The starting design was an antibody Fv that had no reliably predicted way of sitting on its target, P53 and DNA damage-regulated protein 1 from Trypanosomatidae. All structures and binding effects described here were computed, and none was measured.

Target sequence: MEKDLDAERANIEIAAEEVAEAKQYLIDLDRRKNQYREARRKILSTQPEEDLWILSGGSTFVSCELSHSDTLKYFEWRLQQCDNEIEEAREDLKLKVAALAELEGADSALARLYEGFKLKEMP

Starting design: VH: QVQLQESGPGLVKPSETLSLTCTVSGFSISSYDWHWVRQAPGKGLEWLGVIATNGDTFYNTPFTSRLTISVDTSKNQFSLKLSSVTAADTAVYYCARSITIYLDHWGQGTLVTVSS VL: EIVLTQSPDFQSVTPKEKVTITCRASQSSDRSPHWYQQKPDQSPKLLIKHAKFPASGIPSRFSGSGSGTDFTLTINSLEAEDAATYYCQQEYLFKETFGQGTKLEIK

A model of the two together, with the target as the first chain:
């Protein structure tokens, strides 16, 4: 009996860590999407040769290897893929919050707390 | 279960065209990006190329003149053609899916031997 | 073009030990590599995405870290089923690159 309660506490701790990791992953994905959006906006407003200066912070060779139009295609492709991954990560977070709430036996108190953190601030 | 399956001839003669098909089940092929990756016996993984959801293709540099990746949405399949093969093209060929650039689903692989 | 160099190429390890595998990119990018596990005669399996986030269903003993050009895969308490070849992979300018692989064997 006490061994079963200790196993339940361990499972709750694992589920809570999974929720925290899923939240952090969404934050990181949103940051990456913003970086790609900013890169695309700059390329749209800039001559091709000038793009090398803007992209030097970690993608120093994007303009050297690709045309202006191919570079725009690249970032549009990456933005679409970021949107797909964010949607998948949001659904994953929902499932993990629900699983944690079931393990703790709370009707909705803990689940509403985690859902409140997630649902209303996504762009 | 396996939701991606490679198919095609296991033996191809030098200078001919290697042709493989990946059959996708459980997903609409038009919603994801589709990759080919190969692995020579005893060697590491080598990415060949991708066909994106909008039909654009991007190929690894050594293969740009020999490789064609295409999709057939009516059959839920995508294909690889590699022309002018040599013994160096002997490998296990994998098809794979991505949502972003990481490959989250892989086929079982099919060995293609290039031999006279 | 980015080259990914893994270290070590091969390691023989005892169960329950901590194992560390490294992946070094030839140049910095704004992207983080992904890690794959390939058991003998099997297809690769996604293990860690974006350097540090486990894929769905991956045991907690697997973790990833690193930034810039240097990335690490860690197995905190190795199990016999972890005997496999591990690959890092990174995208740059529409092109995917794999490291040469790190093979783990169980003593």
């Amino acid at each position: 009996m006490e061994k079963d309660l200790d196993a339940e506490r361990a499972n709750i701790e694992i589920a809570a860590e999974e929720v925290a990791e899923a939240k952090q992953y969404l934050i990181d994905l949103d940051r990456r999407k913003n970086q790609y959006r900013e890169a695309r906006r700059k390329i749209l407003s800039t001559q091709p040769e000038e793009d090398l200066w803007i992209l030097s912070g970690g993608s120093t060779f994007v303009s050297c290897e690709l045309s202006h139009s191919d570079t725009l295609k690249y970032f549009e492709w990456r933005l679409q893929q970021c949107d797909n991954e964010i949607e998948e990560a949001r659904e994953d977070l929902k499932l993990k919050v629900a699983a944690l709430a079931e393990l703790e036996g709370a009707d909705s108190a803990l689940a509403r707390l985690y859902e409140g953190f997630k649902l209303k601030e996504m762009p | 279960q396996v939701q991606l399956q490679e198919s095609g001839p296991g033996l191809v003669k030098p200078s001919e065209t290697l042709s493989l098909t990946c059959t996708v089940s459980g997903f609409s092929i038009s919603s994801y990006d589709w990759h080919w990756v190969r692995q020579a016996p005893g060697k590491g993984l080598e990415w060949l190329g991708v066909i994106a959801t909008n039909g654009d293709t991007f190929y690894n540099t050594p293969f740009t003149s020999r490789l064609t990746i295409s999709v057939d949405t009516s059959k839920n399949q995508f294909s690889l053609k590699l022309s002018s093969v040599t013994a160096a093209d002997t490998a296990v060929y994998y098809c794979a899916r991505s949502i972003t650039i990481y490959l989250d689903h892989w086929g079982q692989g099919t060995l293609v031997t290039v031999s006279s | 073009e980015i080259v990914l160099t893994q270290s070590p190429d091969f390691q023989s390890v005892t169960p329950k030990e901590k194992v560390t595998i490294t992946c070094r990119a030839s140049q910095s990018s704004d992207r983080s590599p992904h890690w794959y596990q390939q058991k003998p005669d099997q297809s690769p399996k996604l293990l860690i995405k974006h350097a540090k986030f486990p894929a769905s269903g991956i045991p907690s003993r697997f973790s990833g870290s690193g930034s810039g050009t240097d990335f690490t895969l860690t197995i905190n308490s190795l199990e016999a089923e972890d005997a496999a070849t591990y690959y890092c992979q990174q995208e740059y300018l529409f092109k995917e690159t794999f490291g040469q692989g790190t093979k783990l064997e169980i003593k």

Binder residues are marked HC for the heavy chain or LC for the light chain, and are numbered sequentially along each chain. Every design was made from the best one so far, the incumbent, and compared with it.

HC p.Ile99Trp, in CDR-H3, outperformed the starting design in silico by a wide margin. The Fv now had a defined pose, in which the tryptophan lay against target Asn84 and formed hydrogen bonds with it that involved the backbone of each residue. The isoleucine had no dependable contacts to compare, but a broad, flat ring plausibly rested on this helix better than a branched aliphatic side chain. This design became the incumbent.

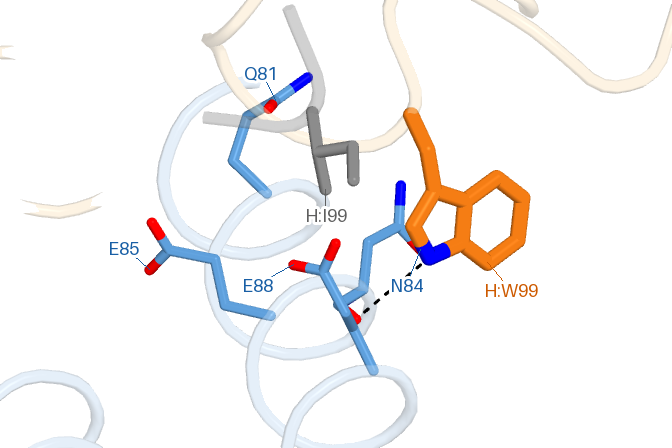
HC p.Ile99Trp is shown with the old side chain in gray, the new one in orange, and target Gln81, Asn84, Glu85 and Glu88 in blue. Dashes in these pictures mark polar contacts in a single prediction; the text goes by what most predictions agree on, which may be fewer bonds.

LC p.Arg31Trp/p.Glu96Phe was superior by the score. In CDR-L1, the arginine had made a salt bridge with target Glu85, but at the price of sitting near the positive charges of target Arg32 and Arg78. Tryptophan removed that repulsion, nestled among target Leu29, Arg78, Cys82 and Glu85, and hydrogen-bonded to target Tyr36. In CDR-L3, the glutamate had held no lasting contact, whereas phenylalanine met target Trp77.

Elsewhere, HC Thr100 gained a hydrogen bond to target Glu85 and LC Lys52 a salt bridge to target Glu21, while target Trp77 exchanged contact with HC Val50 for contact with LC Glu91. Both replacements made chemical sense, although their contributions could not be separated here, and both were carried forward.

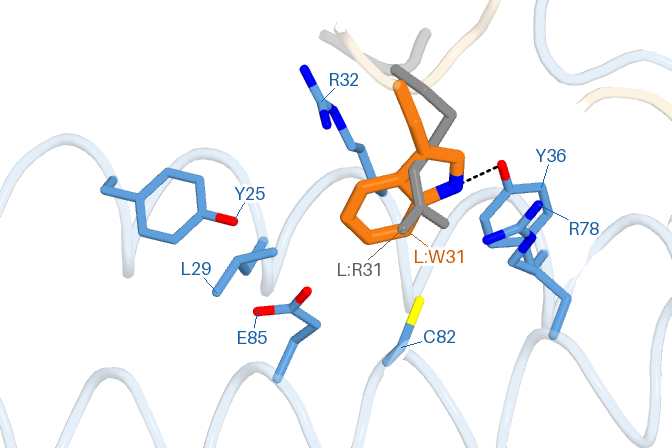
LC p.Arg31Trp is shown with target Tyr25, Leu29, Arg32, Tyr36, Arg78, Cys82 and Glu85.

LC p.Phe94Tyr, in CDR-L3, was about level with the incumbent by the score. Phenylalanine had touched target Tyr74 and Trp77, but the Fv was now modelled in another pose, with the tyrosine against target Lys23 and Ile27. Similar outcomes can thus conceal different binding modes, and this one said little about how a hydroxyl would suit the original site. The incumbent stayed.

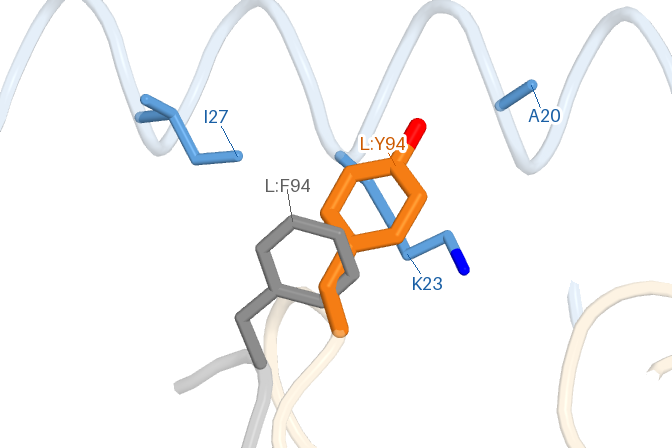
LC p.Phe94Tyr is shown near target Ala20, Lys23 and Ile27, with the old binder laid onto the new pose.

HC p.Tyr102Asn/LC p.His50Trp underperformed in silico and was set aside. The CDR-H3 tyrosine had hydrogen-bonded to target Glu88, and the shorter asparagine found no regular partner. In CDR-L2, histidine had both packed against and hydrogen-bonded to target Tyr25 and Glu85, while tryptophan kept only the interactions with Glu85. LC Trp31 also lost touch with target Leu29. Each replacement gave up a polar contact, so either could have caused the decline.

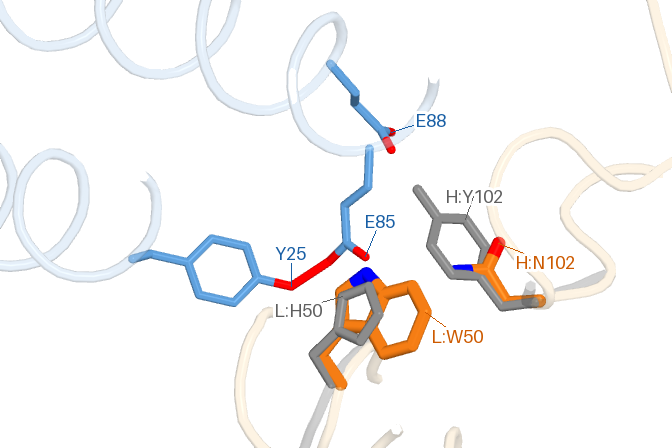
HC p.Tyr102Asn/LC p.His50Trp is shown with target Tyr25, Glu85 and Glu88.

With HC p.Asp56Gln/LC p.Phe53Val, the design was inferior by the score. Glutamine in CDR-H2 lay against target Lys73 as aspartate had, though without a complementary charge. Valine in CDR-L2 lost the phenylalanine's contact with target Tyr25. The hydrogen bonds from HC Thr100 to target Glu85 and from LC Trp31 to target Tyr36 also disappeared, as did the LC Lys52 salt bridge. The cost seemed to be spread across the interface and could not be assigned to one replacement. Neither was kept.

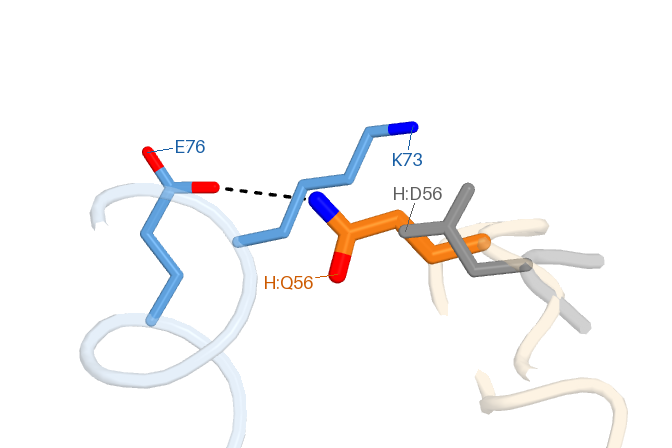
HC p.Asp56Gln is shown beside target Lys73 and Glu76.

LC p.His50Leu underperformed the incumbent severely in silico. Where histidine had hydrogen-bonded to target Tyr25 and Glu85, the leucine design could not be placed on the target with any certainty. Leucine is roughly as large as histidine, but its side chain cannot form hydrogen bonds, which suggests that this position needed a polar partner for the target's carboxylate. Histidine was retained.

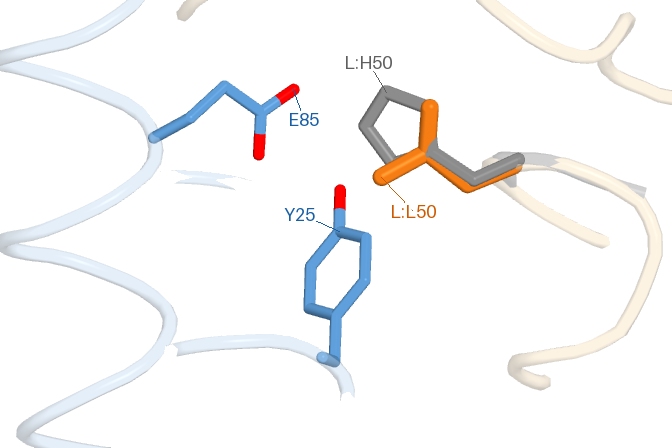
LC p.His50Leu is shown with target Tyr25 and Glu85, the variant laid onto the earlier design's pose.

HC p.Trp99His performed about as well as the incumbent in silico. Histidine preserved the packing and a backbone hydrogen bond at target Asn84, and it also touched and hydrogen-bonded to target Glu88. That glutamate in turn lost its salt bridge with LC Lys49. A smaller ring apparently sufficed, with one polar contact traded for another, and the incumbent kept its tryptophan.

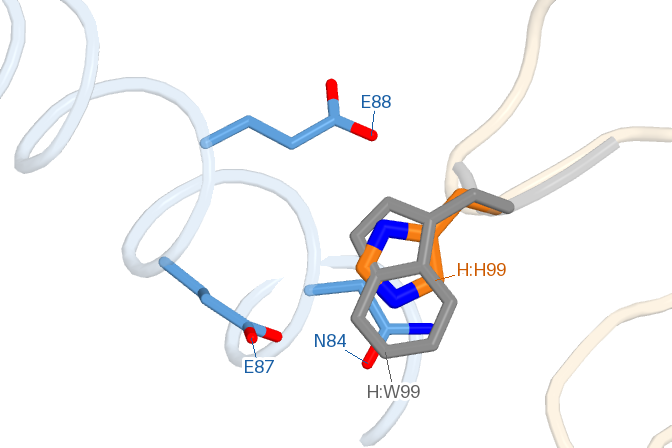
HC p.Trp99His is shown with target Asn84, Glu87 and Glu88.

LC p.Trp31Asp was far inferior by the score. Tryptophan had spanned target Leu29 and Tyr36 on one side and target Arg78, Cys82 and Glu85 on the other. Aspartate made no persistent contact, and the Fv moved to a different pose. An acid might look attractive near the target's arginines, but the result suggests that filling this site with a large ring mattered more than matching a charge. The replacement was dropped.

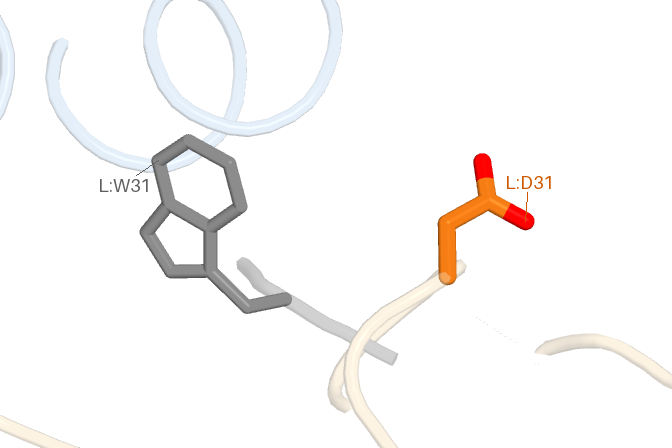
LC p.Trp31Asp is shown with the old binder laid onto the new pose and no target residue near enough to draw.

LC p.Asp30Glu, in CDR-L1, left the score essentially unchanged. Glutamate kept the backbone hydrogen bond to target Arg32, the hydrogen bond to target Tyr36 and the contact with target Gly57, though it no longer packed against Tyr36. LC Trp31 lost contact with target Glu85, and the LC Lys52 salt bridge opened. The preserved hydrogen bonds probably explain why either acid served. The incumbent stood.

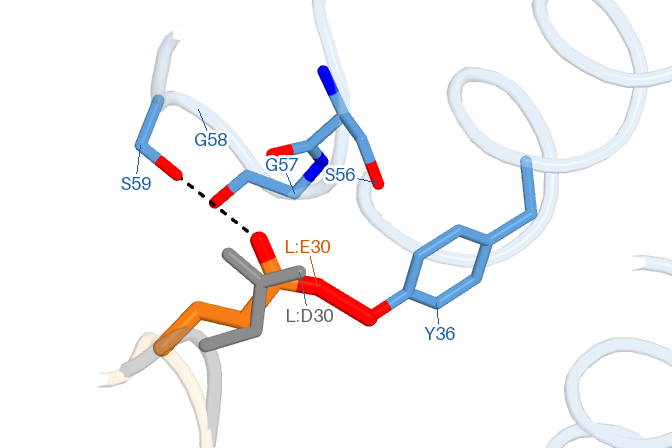
LC p.Asp30Glu is shown with target Tyr36, Ser56, Gly57, Gly58 and Ser59.

LC p.Leu93Met, in CDR-L3, was comparable to the incumbent in silico and was not adopted. Leucine had lain against target Phe61, Glu65 and Tyr74. Methionine stayed on Tyr74, added a backbone hydrogen bond to it, and otherwise shifted to target Cys64 and Leu66. One hydrophobic side chain seemed to have replaced another with contacts of similar worth.

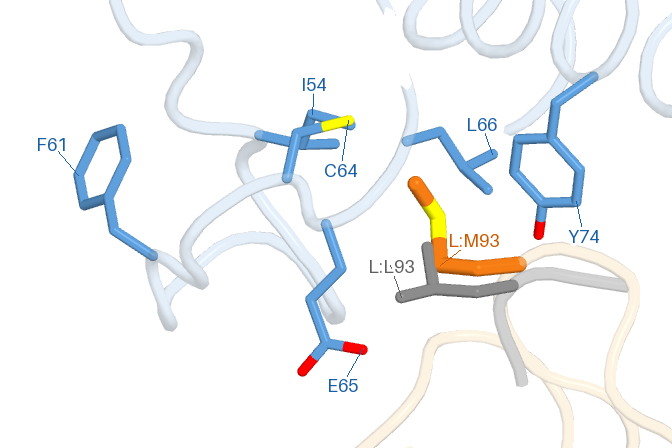
LC p.Leu93Met is shown with target Ile54, Phe61, Cys64, Glu65, Leu66 and Tyr74.

LC p.Glu91Arg, a charge reversal in CDR-L3, underperformed in silico. Both side chains touched target Trp77, but glutamate had formed a salt bridge with target Arg78, where arginine now brought a like charge. The arginine hydrogen-bonded to target Gln81, and HC Asp33, Val50 and Ala52 closed in on target Trp77. Those gains apparently failed to offset the repulsion and the loss of hydrogen bonds from HC Asp33, HC Thr100 and LC Trp31 to target Gln81, Glu85 and Tyr36, respectively. Glutamate remained.

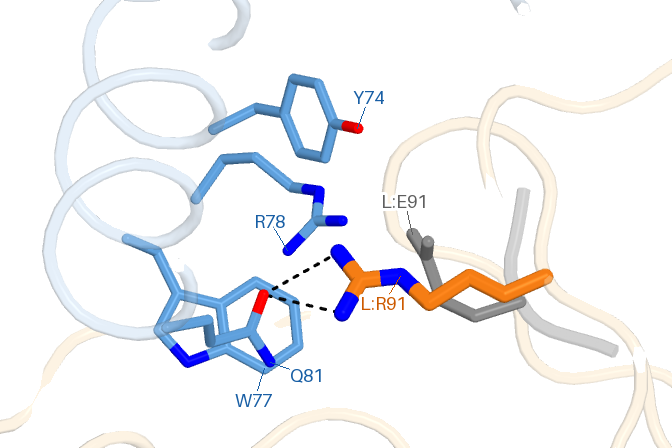
LC p.Glu91Arg is shown with target Tyr74, Trp77, Arg78 and Gln81.

By the score, HC p.Trp99Thr was greatly inferior to the incumbent and was discarded. Like histidine, threonine kept a backbone hydrogen bond to target Asn84 and bonded to target Glu88, but it lacked the packing against Asn84 that both rings had provided. HC Thr100 lost its hydrogen bond to target Glu85, LC Trp31 lost contact with the same residue, and the LC Lys52 salt bridge broke. Threonine and the original isoleucine are both beta-branched and nonaromatic, so the likely lesson was that this position needed a ring as well as hydrogen bonds.

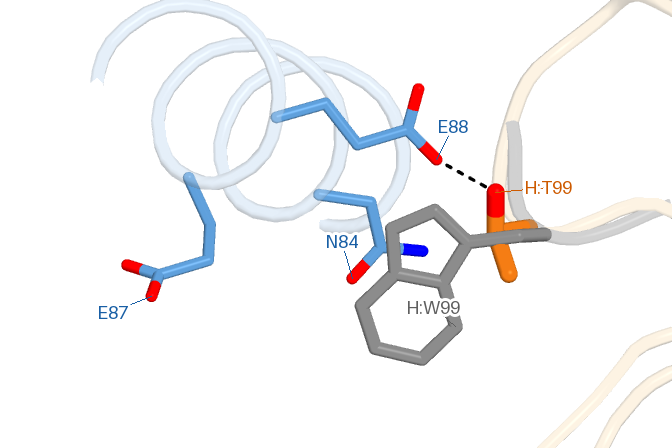
HC p.Trp99Thr is shown with target Asn84, Glu87 and Glu88.

HC p.Trp99Tyr/LC p.Asp30Glu roughly matched the incumbent in silico. Tyrosine kept the packing and a backbone hydrogen bond at target Asn84, extended over target Glu87 and Glu88, and hydrogen-bonded to Glu87. This time LC Glu30 formed salt bridges with target Arg31 and Arg32 in place of the contacts with target Tyr36, while LC Lys49 lost its bridge to target Glu88. The result fitted a general preference for aromatic rings at HC position 99, but the new polar contacts brought no net predicted gain, and neither replacement was kept.

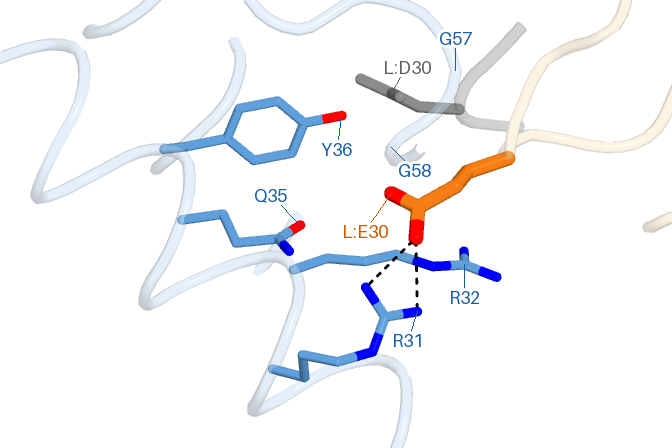
LC p.Asp30Glu is shown with target Arg31, Arg32, Gln35, Tyr36, Gly57 and Gly58.

LC p.Phe94Ala outperformed the incumbent in silico. Despite its small size, alanine still touched target Tyr74 and Trp77, as phenylalanine had. HC Thr57 gained a backbone hydrogen bond to target Lys73, and the LC Lys52 salt bridge to target Glu21 was lost, so that bridge appeared dispensable. Removing the ring may have relieved crowding and let CDR-H2 settle against the helix, which would also fit the change of pose seen with the larger tyrosine. This design became the incumbent.

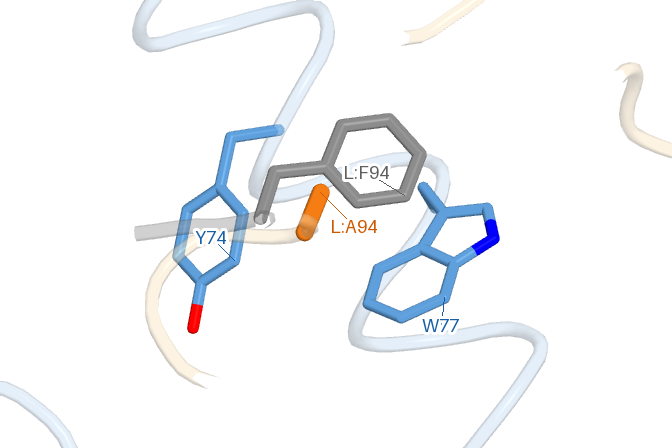
LC p.Phe94Ala is shown with target Tyr74 and Trp77.

HC p.Phe58Glu/p.Thr100Tyr was inferior by a large margin in the score, and no trustworthy pose emerged. In CDR-H2, phenylalanine had covered target Lys73, Tyr74 and Trp77. In CDR-H3, threonine had fitted against target Asn84 and Glu85 and hydrogen-bonded to the latter. Placing a charge on an aromatic patch could have been costly, as could forcing a large ring into a snug position, but the pair did not distinguish these explanations. Both replacements were rejected.

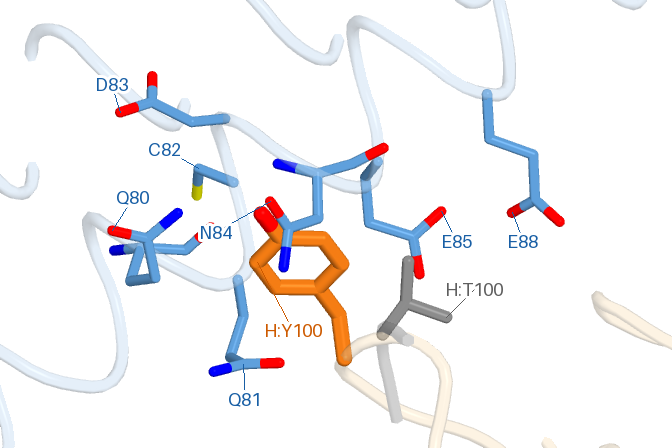
HC p.Thr100Tyr is shown with target Gln80 through Glu85 and Glu88, the variant laid onto the earlier design's pose.

LC p.Glu91Met/p.Leu93Val underperformed in silico, leaving the incumbent in place. Methionine lay along target Trp77, Arg78 and Gln81 but could not reproduce the salt bridge to Arg78. Valine kept the leucine's contact with target Tyr74 and added target Leu66. HC Val50 replaced HC Ile101 against target Trp77, and HC Asp33 and Thr57 lost their hydrogen bonds to target Gln81 and Lys73, respectively. Together with the earlier arginine design, this pointed to the value of an acid at LC position 91, although valine may have shared the blame.

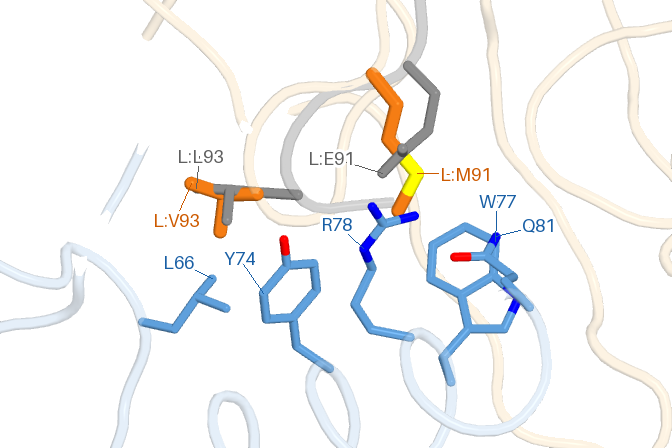
LC p.Glu91Met/p.Leu93Val is shown with target Leu66, Tyr74, Trp77, Arg78 and Gln81.

HC p.Asp56Glu was on a par with the incumbent by the score and was not carried forward. The longer acid kept the contact with target Lys73 and added a salt bridge to it. The contacts alone did not explain the lack of benefit, though ion pairs between flexible side chains often gain little once lost hydration and mobility are paid for.

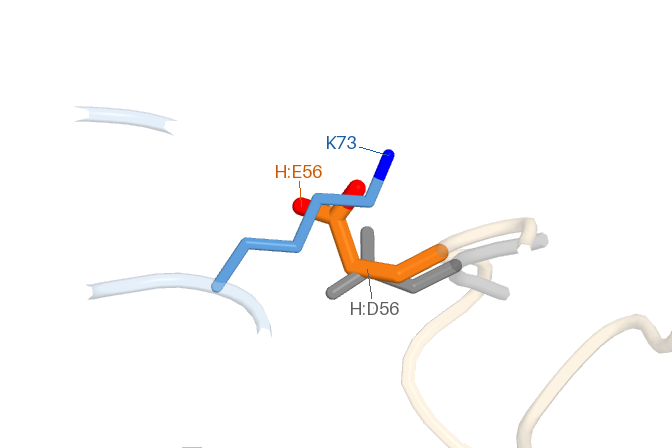
HC p.Asp56Glu is shown beside target Lys73.

The best design overall carried HC p.Ile99Trp and LC p.Arg31Trp/p.Phe94Ala/p.Glu96Phe. It was far superior to the starting design by the score, and its interface was predicted with confidence.

Final design: VH: QVQLQESGPGLVKPSETLSLTCTVSGFSISSYDWHWVRQAPGKGLEWLGVIATNGDTFYNTPFTSRLTISVDTSKNQFSLKLSSVTAADTAVYYCARSWTIYLDHWGQGTLVTVSS VL: EIVLTQSPDFQSVTPKEKVTITCRASQSSDWSPHWYQQKPDQSPKLLIKHAKFPASGIPSRFSGSGSGTDFTLTINSLEAEDAATYYCQQEYLAKFTFGQGTKLEIK

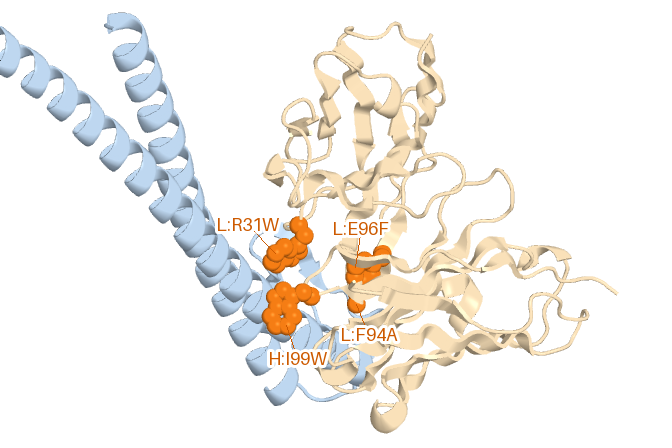
The final complex is shown with the target in pale blue, the binder in pale orange, and the side chains that differ from the start as orange spheres.

On this largely helical site, the predictions favored two aromatic anchors. One was a ring at HC position 99 against target Asn84, where tryptophan, histidine and, in a paired design, tyrosine served similarly. The other was tryptophan at LC position 31, among target Leu29, Tyr36, Arg78 and Cys82. Around target Trp77 and its neighbors, the favored design placed hydrophobic HC Phe58, HC Ile101 and LC Phe96, none tested alone, with a small alanine at LC position 94.

Among polar contacts, the predictions favored histidine at LC position 50 facing target Glu85 and an acid at LC position 91 facing target Arg78. Hydrogen bonds from HC Asp33, Thr100 and Tyr102 and a salt bridge from LC Lys49 supported them in the model. Either acid was tolerated at LC position 30 and HC position 56, as was methionine at LC position 93. The predictions argued against isoleucine or threonine at HC position 99, a charged residue at LC position 31, leucine at LC position 50, and a positive charge beside target Arg78.